Our target is a protein with a ribosomal eL8/eL30/eS12/Gadd45 domain. The site we are looking at spans the edge of a beta sheet, the helices beside it and the C-terminal tail, and it mixes hydrophobic patches with charged side chains.

Here is the target: MAPQKKTKKDANSINSKLALVMKSGKVTLGYKSTLKSLRSGKAKLIIIAGNTPPLRKSELEYYSMLSKAPIHHFSGNNIELGTACGKLFRCSTMAILDAGDSDILSDQQA

The binder is a nanobody, and it starts as: QVQLVESGGGLVQAGGSLRLSCAASGLFLSYWVTAWFRRAPGKEREFVAAIDGLDFTTYYADSVKGRFTISRDHAKNTVSLQMNSLRPEDTAVYYCAALYSIADNLEEMEDKAVYWGQGTRVTVSA

Modelled complex:
């Protein structure tokens, strides 16, 4: 079963929110450090690139379920997620530890 | 303490409309996938609709497509379900849930639920 609806404005909004988190908040990039943040209870939100290998995806979902931490499945691949974070390298997995000035973790209008 | 509270249920005639709300406390819906489920008398609970709090992607069961609309009210930390063109078979207790992730298919959506509301009753009379 596939998603019913997605708008380009919403996808652009998350990229802008991620850029602000990278400037003003705390994040960790990478699979290993993301798992560490989940096990320590520091992760507020997990973001997984669309091309993340199934085994890694399943492991992240397991730890997220145990720690009651949400996962967002980023619509782009690991190149696009890396770019959204302002990096010149691929990023398949990341955790937001503190949103800083970004409203990615706040309830506000899109 | 996380709490999800549904409201807006009631009695309505077939063809009518209702708007359900799910208000969250102790949890920011922007982090979560928020979903509505329903349980009709004598049936298993089934998925109705979901919205991703970050990018607002929406998902609907086939039985409600085109009639129900799920939306977020960011200012109030709430999710709403606008139910139009109601039918007697829509009669059920409707539950709001926070899912830690979107599932790959409708049958797995309930397995992702971490927090549940108490439910609100919707009755659609002929």
């Amino acid at each position: 079963m596939a998603p019913q609806k997605k708008t380009k404005k919403d996808a652009n909004s998350i990229n802008s929110k991620l850029a602000l988190v990278m400037k003003s908040g705390k994040v960790t990039l990478g699979y290993k450090s993301t798992l560490k943040s989940l096990r320590s209870g520091k992760a507020k939100l997990i973001i997984i690139a669309g091309n993340t290998p199934p085994l890694r995806k399943s492991e992240l979902e397991y730890y997220s379920m145990l720690s009651k931490a949400p996962i967002h499945h980023f619509s782009g691949n690991n190149i696009e997620l890396g770019t959204a974070c302002g990096k010149l390298f691929r990023c398949s997995t990341m955790a937001i530890l503190d949103a800083g000035d970004s409203d990615i973790l706040s309830d506000q209008q899109a | 303490q996380v709490q999800l509270v549904e409201s807006g249920g009631g009695l309505v005639q077939a063809g009518g409309s209702l708007r359900l709300s799910c208000a969250a406390s102790g949890l920011f819906l922007s982090y979560w996938v928020t979903a509505w489920f329903r349980r009709a008398p004598g049936k298993e609970r089934e998925f109705v609709a979901a919205i991703d709090g970050l990018d607002f992607t929406t998902y609907y069961a086939d039985s409600v497509k085109g009639r129900f609309t799920i939306s977020r009210d960011h200012a109030k930390n709430t999710v709403s379900l606008q139910m139009n063109s109601l039918r007697p078979e829509d009669t059920a207790v409707y539950y709001c849930a926070a899912l830690y992730s979107i599932a790959d298919n409708l049958e797995e959506m309930e397995d992702k639920a971490v927090y549940w509301g108490q439910g609100t009753r919707v009755t659609v009379s002929a």

We number each chain sequentially, without an antibody scheme. Each step makes one substitution in the best design so far. Every structure, and every gain, loss or tie, is a computed estimate rather than a measurement.

## Step 1: Leu54Ile

We begin in CDR2, where the binder's Leu54 nestles among the target's Ile14, Leu45, His72 and Ile104. With isoleucine, the design is a poorer predicted binder. No reliable pose emerges, so we can only suspect that branching next to the backbone fits this hydrophobic patch badly.

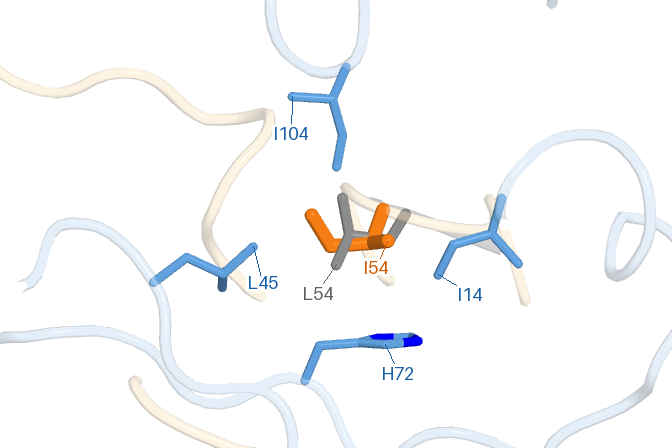
Leu54Ile, with the old side chain in gray, the new one in orange, and target Ile14, Leu45, His72 and Ile104 in blue. The close-ups each come from a single predicted structure, whose polar contacts are dashed; a bond that most other predictions lack is treated as absent in the text.

## Step 2: Tyr59Gln

Tyr59, also in CDR2, only grazes the target's Gln4. Changing it to glutamine is expected to hurt. The complex cannot be modelled with confidence, and so faint a contact does little to explain the loss.

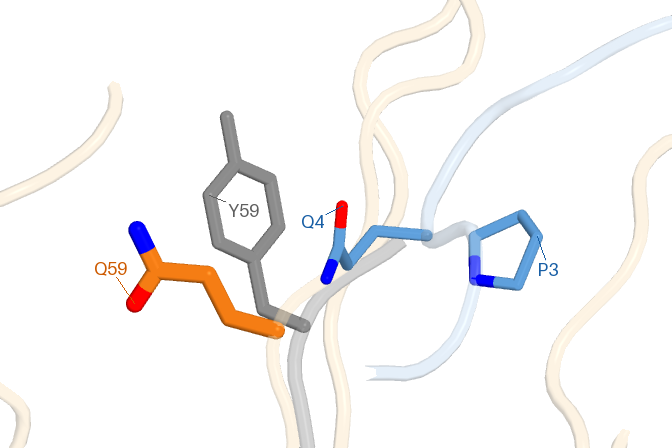
Tyr59Gln, shown with target Pro3 and Gln4.

## Step 3: Ser101Lys

Over in CDR3, Ser101 hydrogen-bonds to the target's His73. Lysine here makes a far poorer predicted binder, with no dependable pose. A long, charged side chain may simply find no room where serine sits.

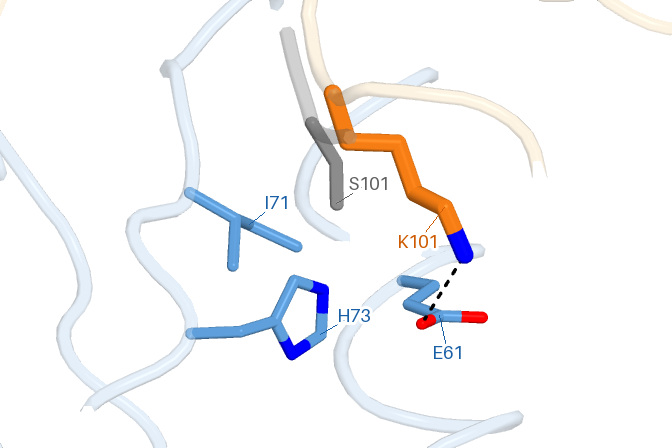
Ser101Lys, with target Glu61, Ile71 and His73.

## Step 4: Asp55Thr

Back in CDR2, Asp55 rests against the target's His72. Threonine is expected to hurt badly. We have no trustworthy pose to inspect, but aspartate often supports tight turns, and a neutral, branched replacement might distort the loop.

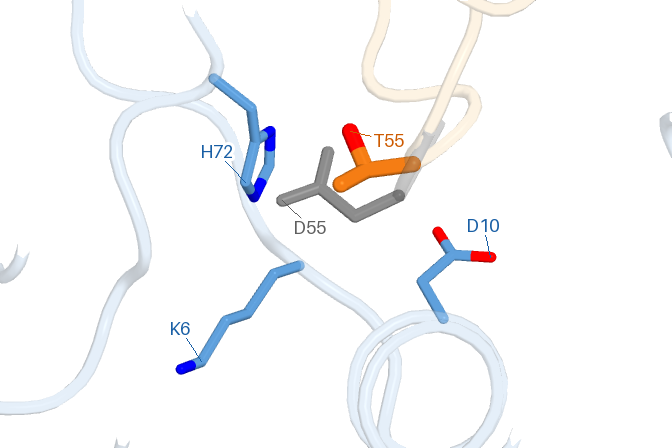
Asp55Thr, with target Lys6, Asp10 and His72.

## Step 5: Thr57Trp

Thr57 of CDR2 lies against the target's Lys6. The tryptophan variant is a much poorer predicted binder, so we are still working from the starting design. Its placement on the target is uncertain; perhaps the large ring crowds the target's N-terminal stretch.

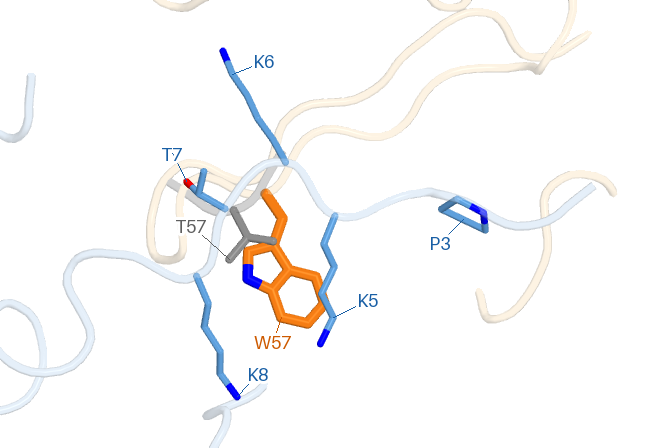
Thr57Trp, with target Pro3 and Lys5 through Lys8.

## Step 6: Val114Leu

Now take Val114 in CDR3, which touches the target's Lys68. Leucine gives a far better predicted binder, and we carry it forward.

Leucine still meets Lys68. Elsewhere, the binder's Ser30 loses its backbone hydrogen bond to target Asp107, and the binder's Phe56 leaves target Asp10. Those changes hardly explain so large a gain, though leucine's longer reach may cover the lysine's hydrocarbon stem more fully.

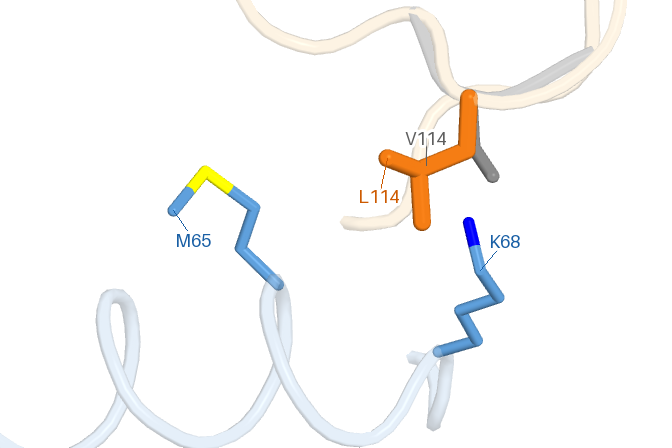
Val114Leu, with target Met65 and Lys68.

## Step 7: Tyr31Ile

In CDR1, Tyr31 now leans on the target's Lys44, Pro70 and Leu105. Isoleucine is expected to help, and it joins Leu114 in the best design so far.

On the target, it keeps Pro70 and Leu105 and trades Lys44 for Leu45. The binder's Phe28 also picks up target Ser106, while its Ser30 loses a hydrogen bond to target Asp107. A compact, nonpolar side chain probably settles into this greasy patch more snugly than tyrosine does.

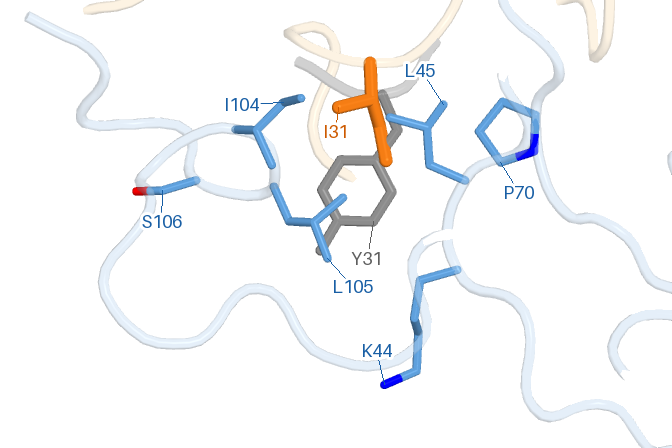
Tyr31Ile among target residues including Lys44, Leu45, Pro70 and Leu105.

## Step 8: Phe28Tyr

Phe28 of CDR1 sits against Ser106 and Asp107 in the target's tail. Tyrosine leaves predicted binding about the same, and we do not adopt it. The ring now touches target Leu105 and Asp107, and its added hydroxyl seems to offer nothing useful.

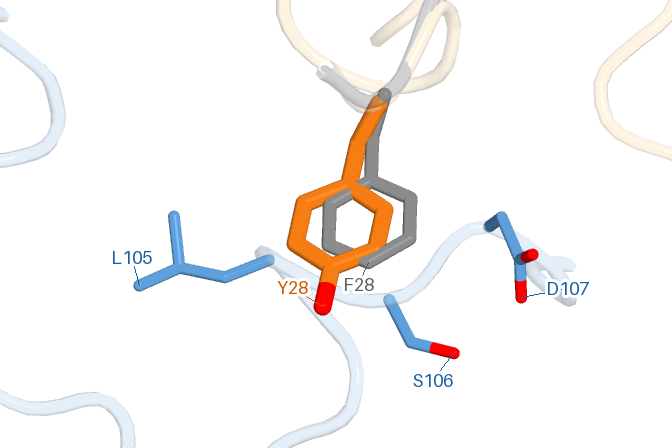
Phe28Tyr, with target Leu105, Ser106 and Asp107.

## Step 9: Ser30Tyr

Nearby in CDR1, Ser30 hydrogen-bonds to the backbone of target Ser106 and to target Gln109, which it also lies against. Putting tyrosine here is expected to hurt a great deal.

Tyrosine instead hydrogen-bonds to target Lys17 and touches Ile104, while the binder's Phe28 and Asn77 both lose target Asp107. The likely lesson is that a bulky residue can make new contacts and still upset how the tail fits against its neighbors.

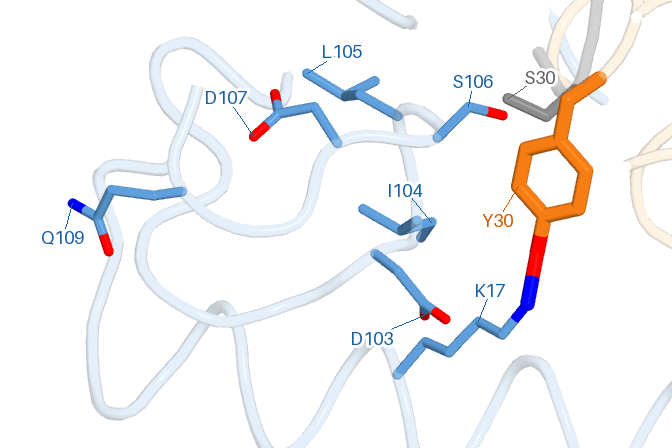
Ser30Tyr among target residues including Lys17, Ile104, Ser106, Asp107 and Gln109.

## Step 10: Leu114Gly

In the best design so far, CDR3's Leu114 contacts the target's Met65 as well as Lys68. With glycine, we get a far poorer predicted binder.

Glycine makes no lasting contact. The binder's Tyr100 shifts from target Glu61 to Lys68, its Ser101 loses a hydrogen bond to Glu61, and its Leu106 meets target Met1. Removing the side chain presumably leaves a gap that this rearrangement cannot make up for.

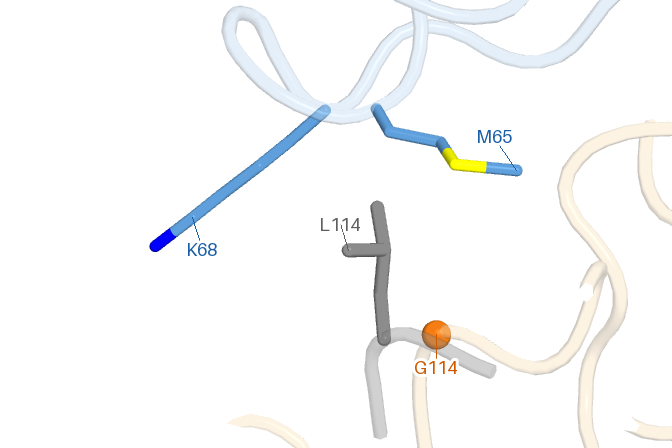
Leu114Gly, with target Met65 and Lys68.

## Step 11: Ile31Asn

Ile31 in CDR1 sits among the target's Leu45, Pro70 and Leu105. Asparagine, similar in size but polar, is expected to hurt. It keeps Leu105 and hydrogen-bonds to the backbone of target Ile104, but gives up Leu45 and Pro70. The new bond apparently does not repay the lost hydrophobic contact.

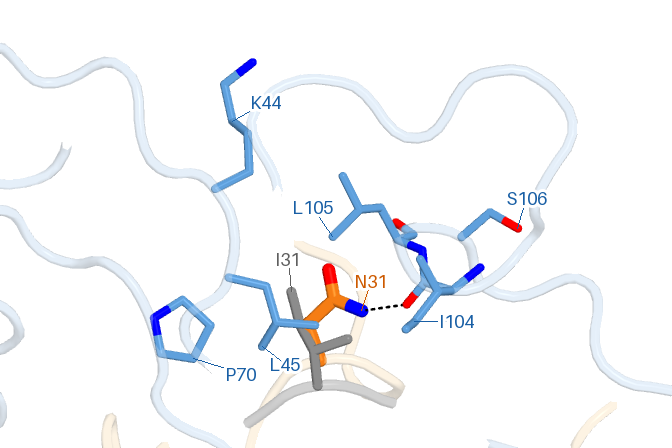
Ile31Asn among target residues including Leu45, Pro70, Ile104 and Leu105.

## Step 12: Asp52Trp

Asp52 in CDR2 forms a hydrogen bond with the target's His72. Tryptophan yields a much poorer predicted binder.

The ring finds no stable partner. The binder's Leu54 loses target Leu45, and its Phe28 and Asn77 lose target Asp107. New contacts appear from binder Ser30, Ser101 and Leu106 to target Asp107, Ile71 and Met1, respectively. Together, this suggests that the substitution both removes a useful polar link and jostles the wider interface.

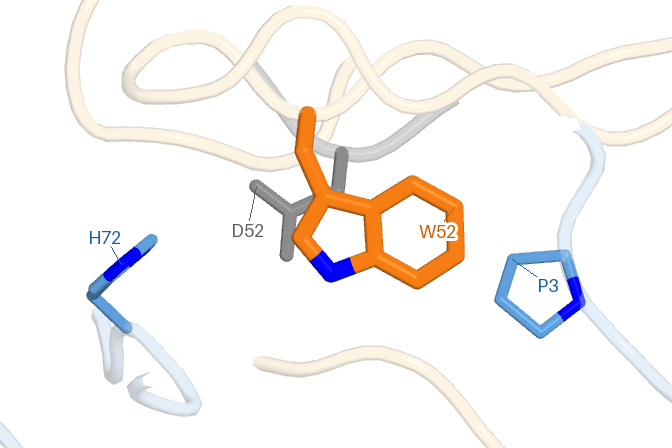
Asp52Trp, with target Pro3 and His72.

## Step 13: Phe28Ile

We return to CDR1's Phe28, still against target Ser106 and Asp107. The isoleucine variant is a better predicted binder and becomes the best design so far.

Isoleucine touches target Leu105 and Asp107. Notice that tyrosine reaches the same partners without a gain, so the contacts alone cannot explain this. A smaller, aliphatic shape may suit the tail better than either ring.

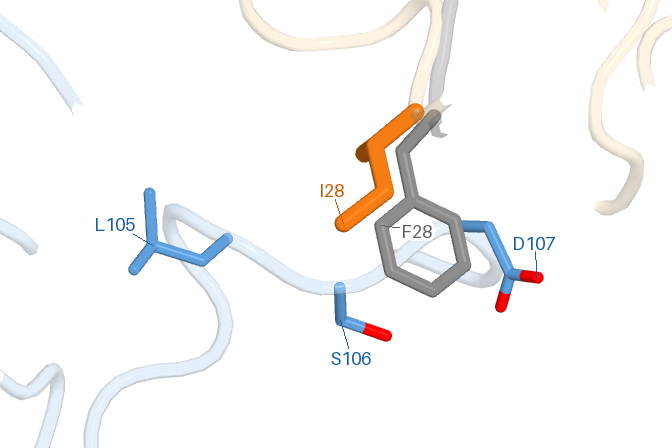
Phe28Ile, with target Leu105, Ser106 and Asp107.

## Step 14: Leu114Arg

Consider Leu114 again, lying across the target's Met65 and Lys68. Arginine at this CDR3 position is expected to hurt.

That packing gives way to a hydrogen bond with the backbone of Met65, and the binder's Leu54 loses target Ile104. A positive charge near Lys68 may be unwelcome. Taken with valine and glycine, this points to a need for both reach and nonpolar character.

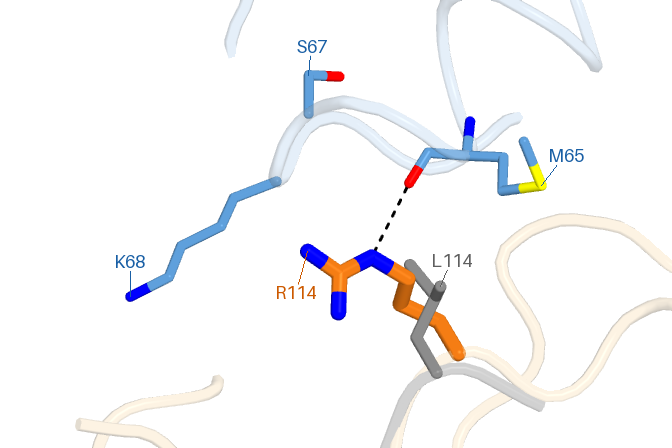
Leu114Arg, with target Met65, Ser67 and Lys68.

## Step 15: Ser101Ala

Ser101 in CDR3 now hydrogen-bonds to the target's Glu61 and His73, and also rests on Glu61. Alanine is expected to make little difference, so serine stays. The variant keeps the contact with Glu61 but neither hydrogen bond. Set beside lysine, this suggests that small size matters more here than the hydroxyl.

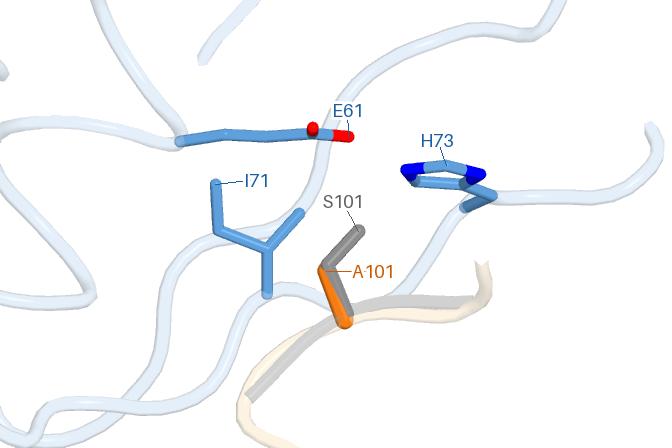
Ser101Ala, with target Glu61, Ile71 and His73.

## Step 16: Leu54Met

CDR2's Leu54 still occupies the patch formed by target Ile14, Leu45, His72 and Ile104. Methionine gives a comparable predicted binder, and we keep leucine. All those contacts persist, plausibly because a flexible chain can mimic leucine in a way that beta-branched isoleucine cannot.

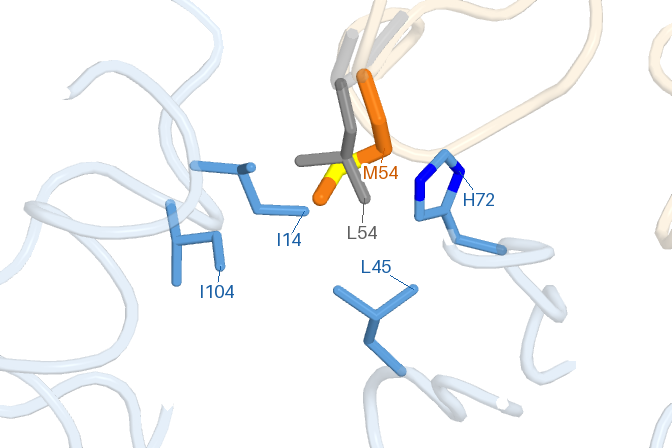
Leu54Met, with target Ile14, Leu45, His72 and Ile104.

## Step 17: Phe56Tyr

Phe56 in CDR2 is once more touching the target's Asp10. With tyrosine, predicted binding is essentially unchanged, and phenylalanine remains. The new ring only brushes Asp10, which hints that this contact contributes little.

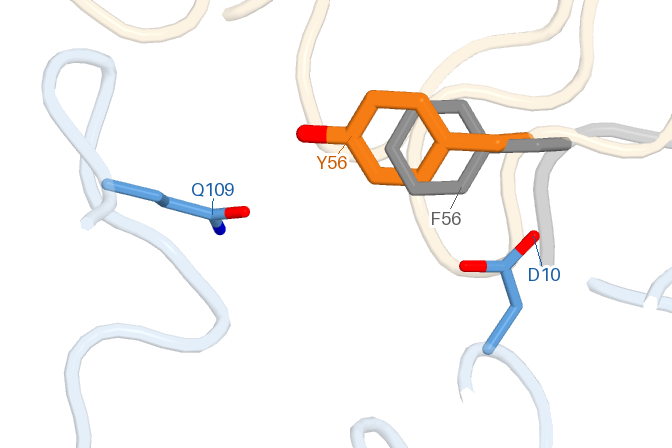
Phe56Tyr, with target Asp10 and Gln109.

## Step 18: Lys112Arg

Lys112 in CDR3 forms a salt bridge with the target's Glu61. Arginine is expected neither to help nor to hurt, so lysine stays. The bridge survives, while the binder's Tyr60 gains contact with target Gln4 and its Ser101 stops resting on Glu61. Either positive side chain appears to serve.

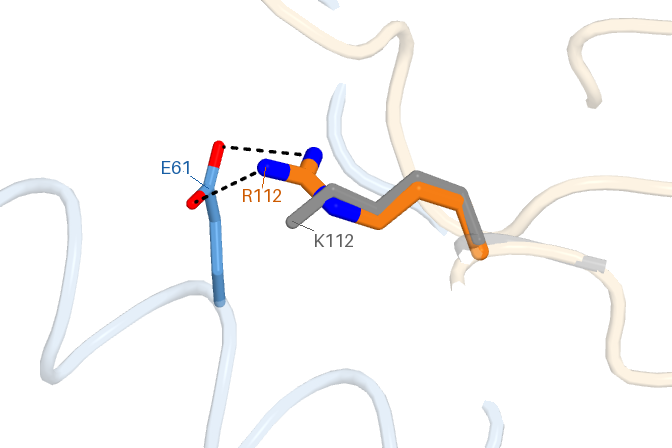
Lys112Arg, with target Glu61.

## The resulting design

The best design overall carries Phe28Ile, Tyr31Ile and Val114Leu. It is a far better predicted binder than the start, and its interface is modelled with confidence.

Here is its sequence: QVQLVESGGGLVQAGGSLRLSCAASGLILSIWVTAWFRRAPGKEREFVAAIDGLDFTTYYADSVKGRFTISRDHAKNTVSLQMNSLRPEDTAVYYCAALYSIADNLEEMEDKALYWGQGTRVTVSA

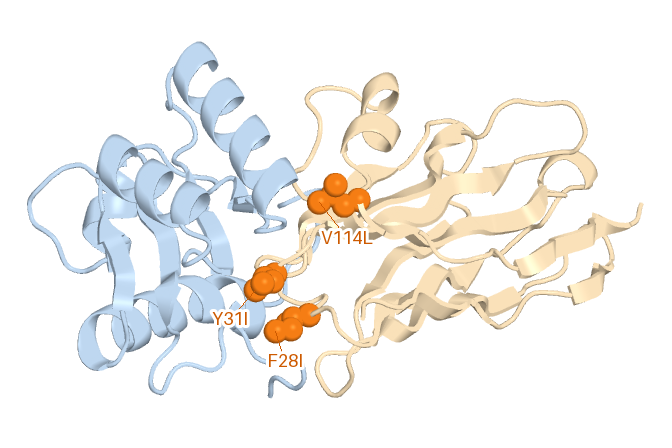
The whole final complex, with the target in pale blue, the binder in pale orange, and the side chains that differ from the start as orange spheres.

So what does this target want from a binder? The predictions favor medium-sized, nonaromatic hydrophobic side chains at several binder positions. Leucine at 114, against target Met65 and Lys68, brings the largest gain. Isoleucine suits 31, against target Leu45, Pro70 and Leu105, and also 28, along the tail. At 54, leucine or methionine covers the patch around target Ile14 and Ile104.

Around those positions, the predictions favor keeping the binder's Ser30, a small residue at 101, aspartates at 52 and 55 beside target His72, and a positive charge at 112 facing target Glu61. The binder's Tyr100 pairs backbone to backbone with target Ile71, and its Asp104 forms a salt bridge with target Lys57, but neither position is varied here.

They disfavor bulky replacements at 30, 52, 57 and 101, isoleucine at 54, threonine at 55 and glutamine at 59. They also disfavor stripping away the side chain at 114, or trading the hydrophobic packing at 31 or 114 for a hydrogen bond.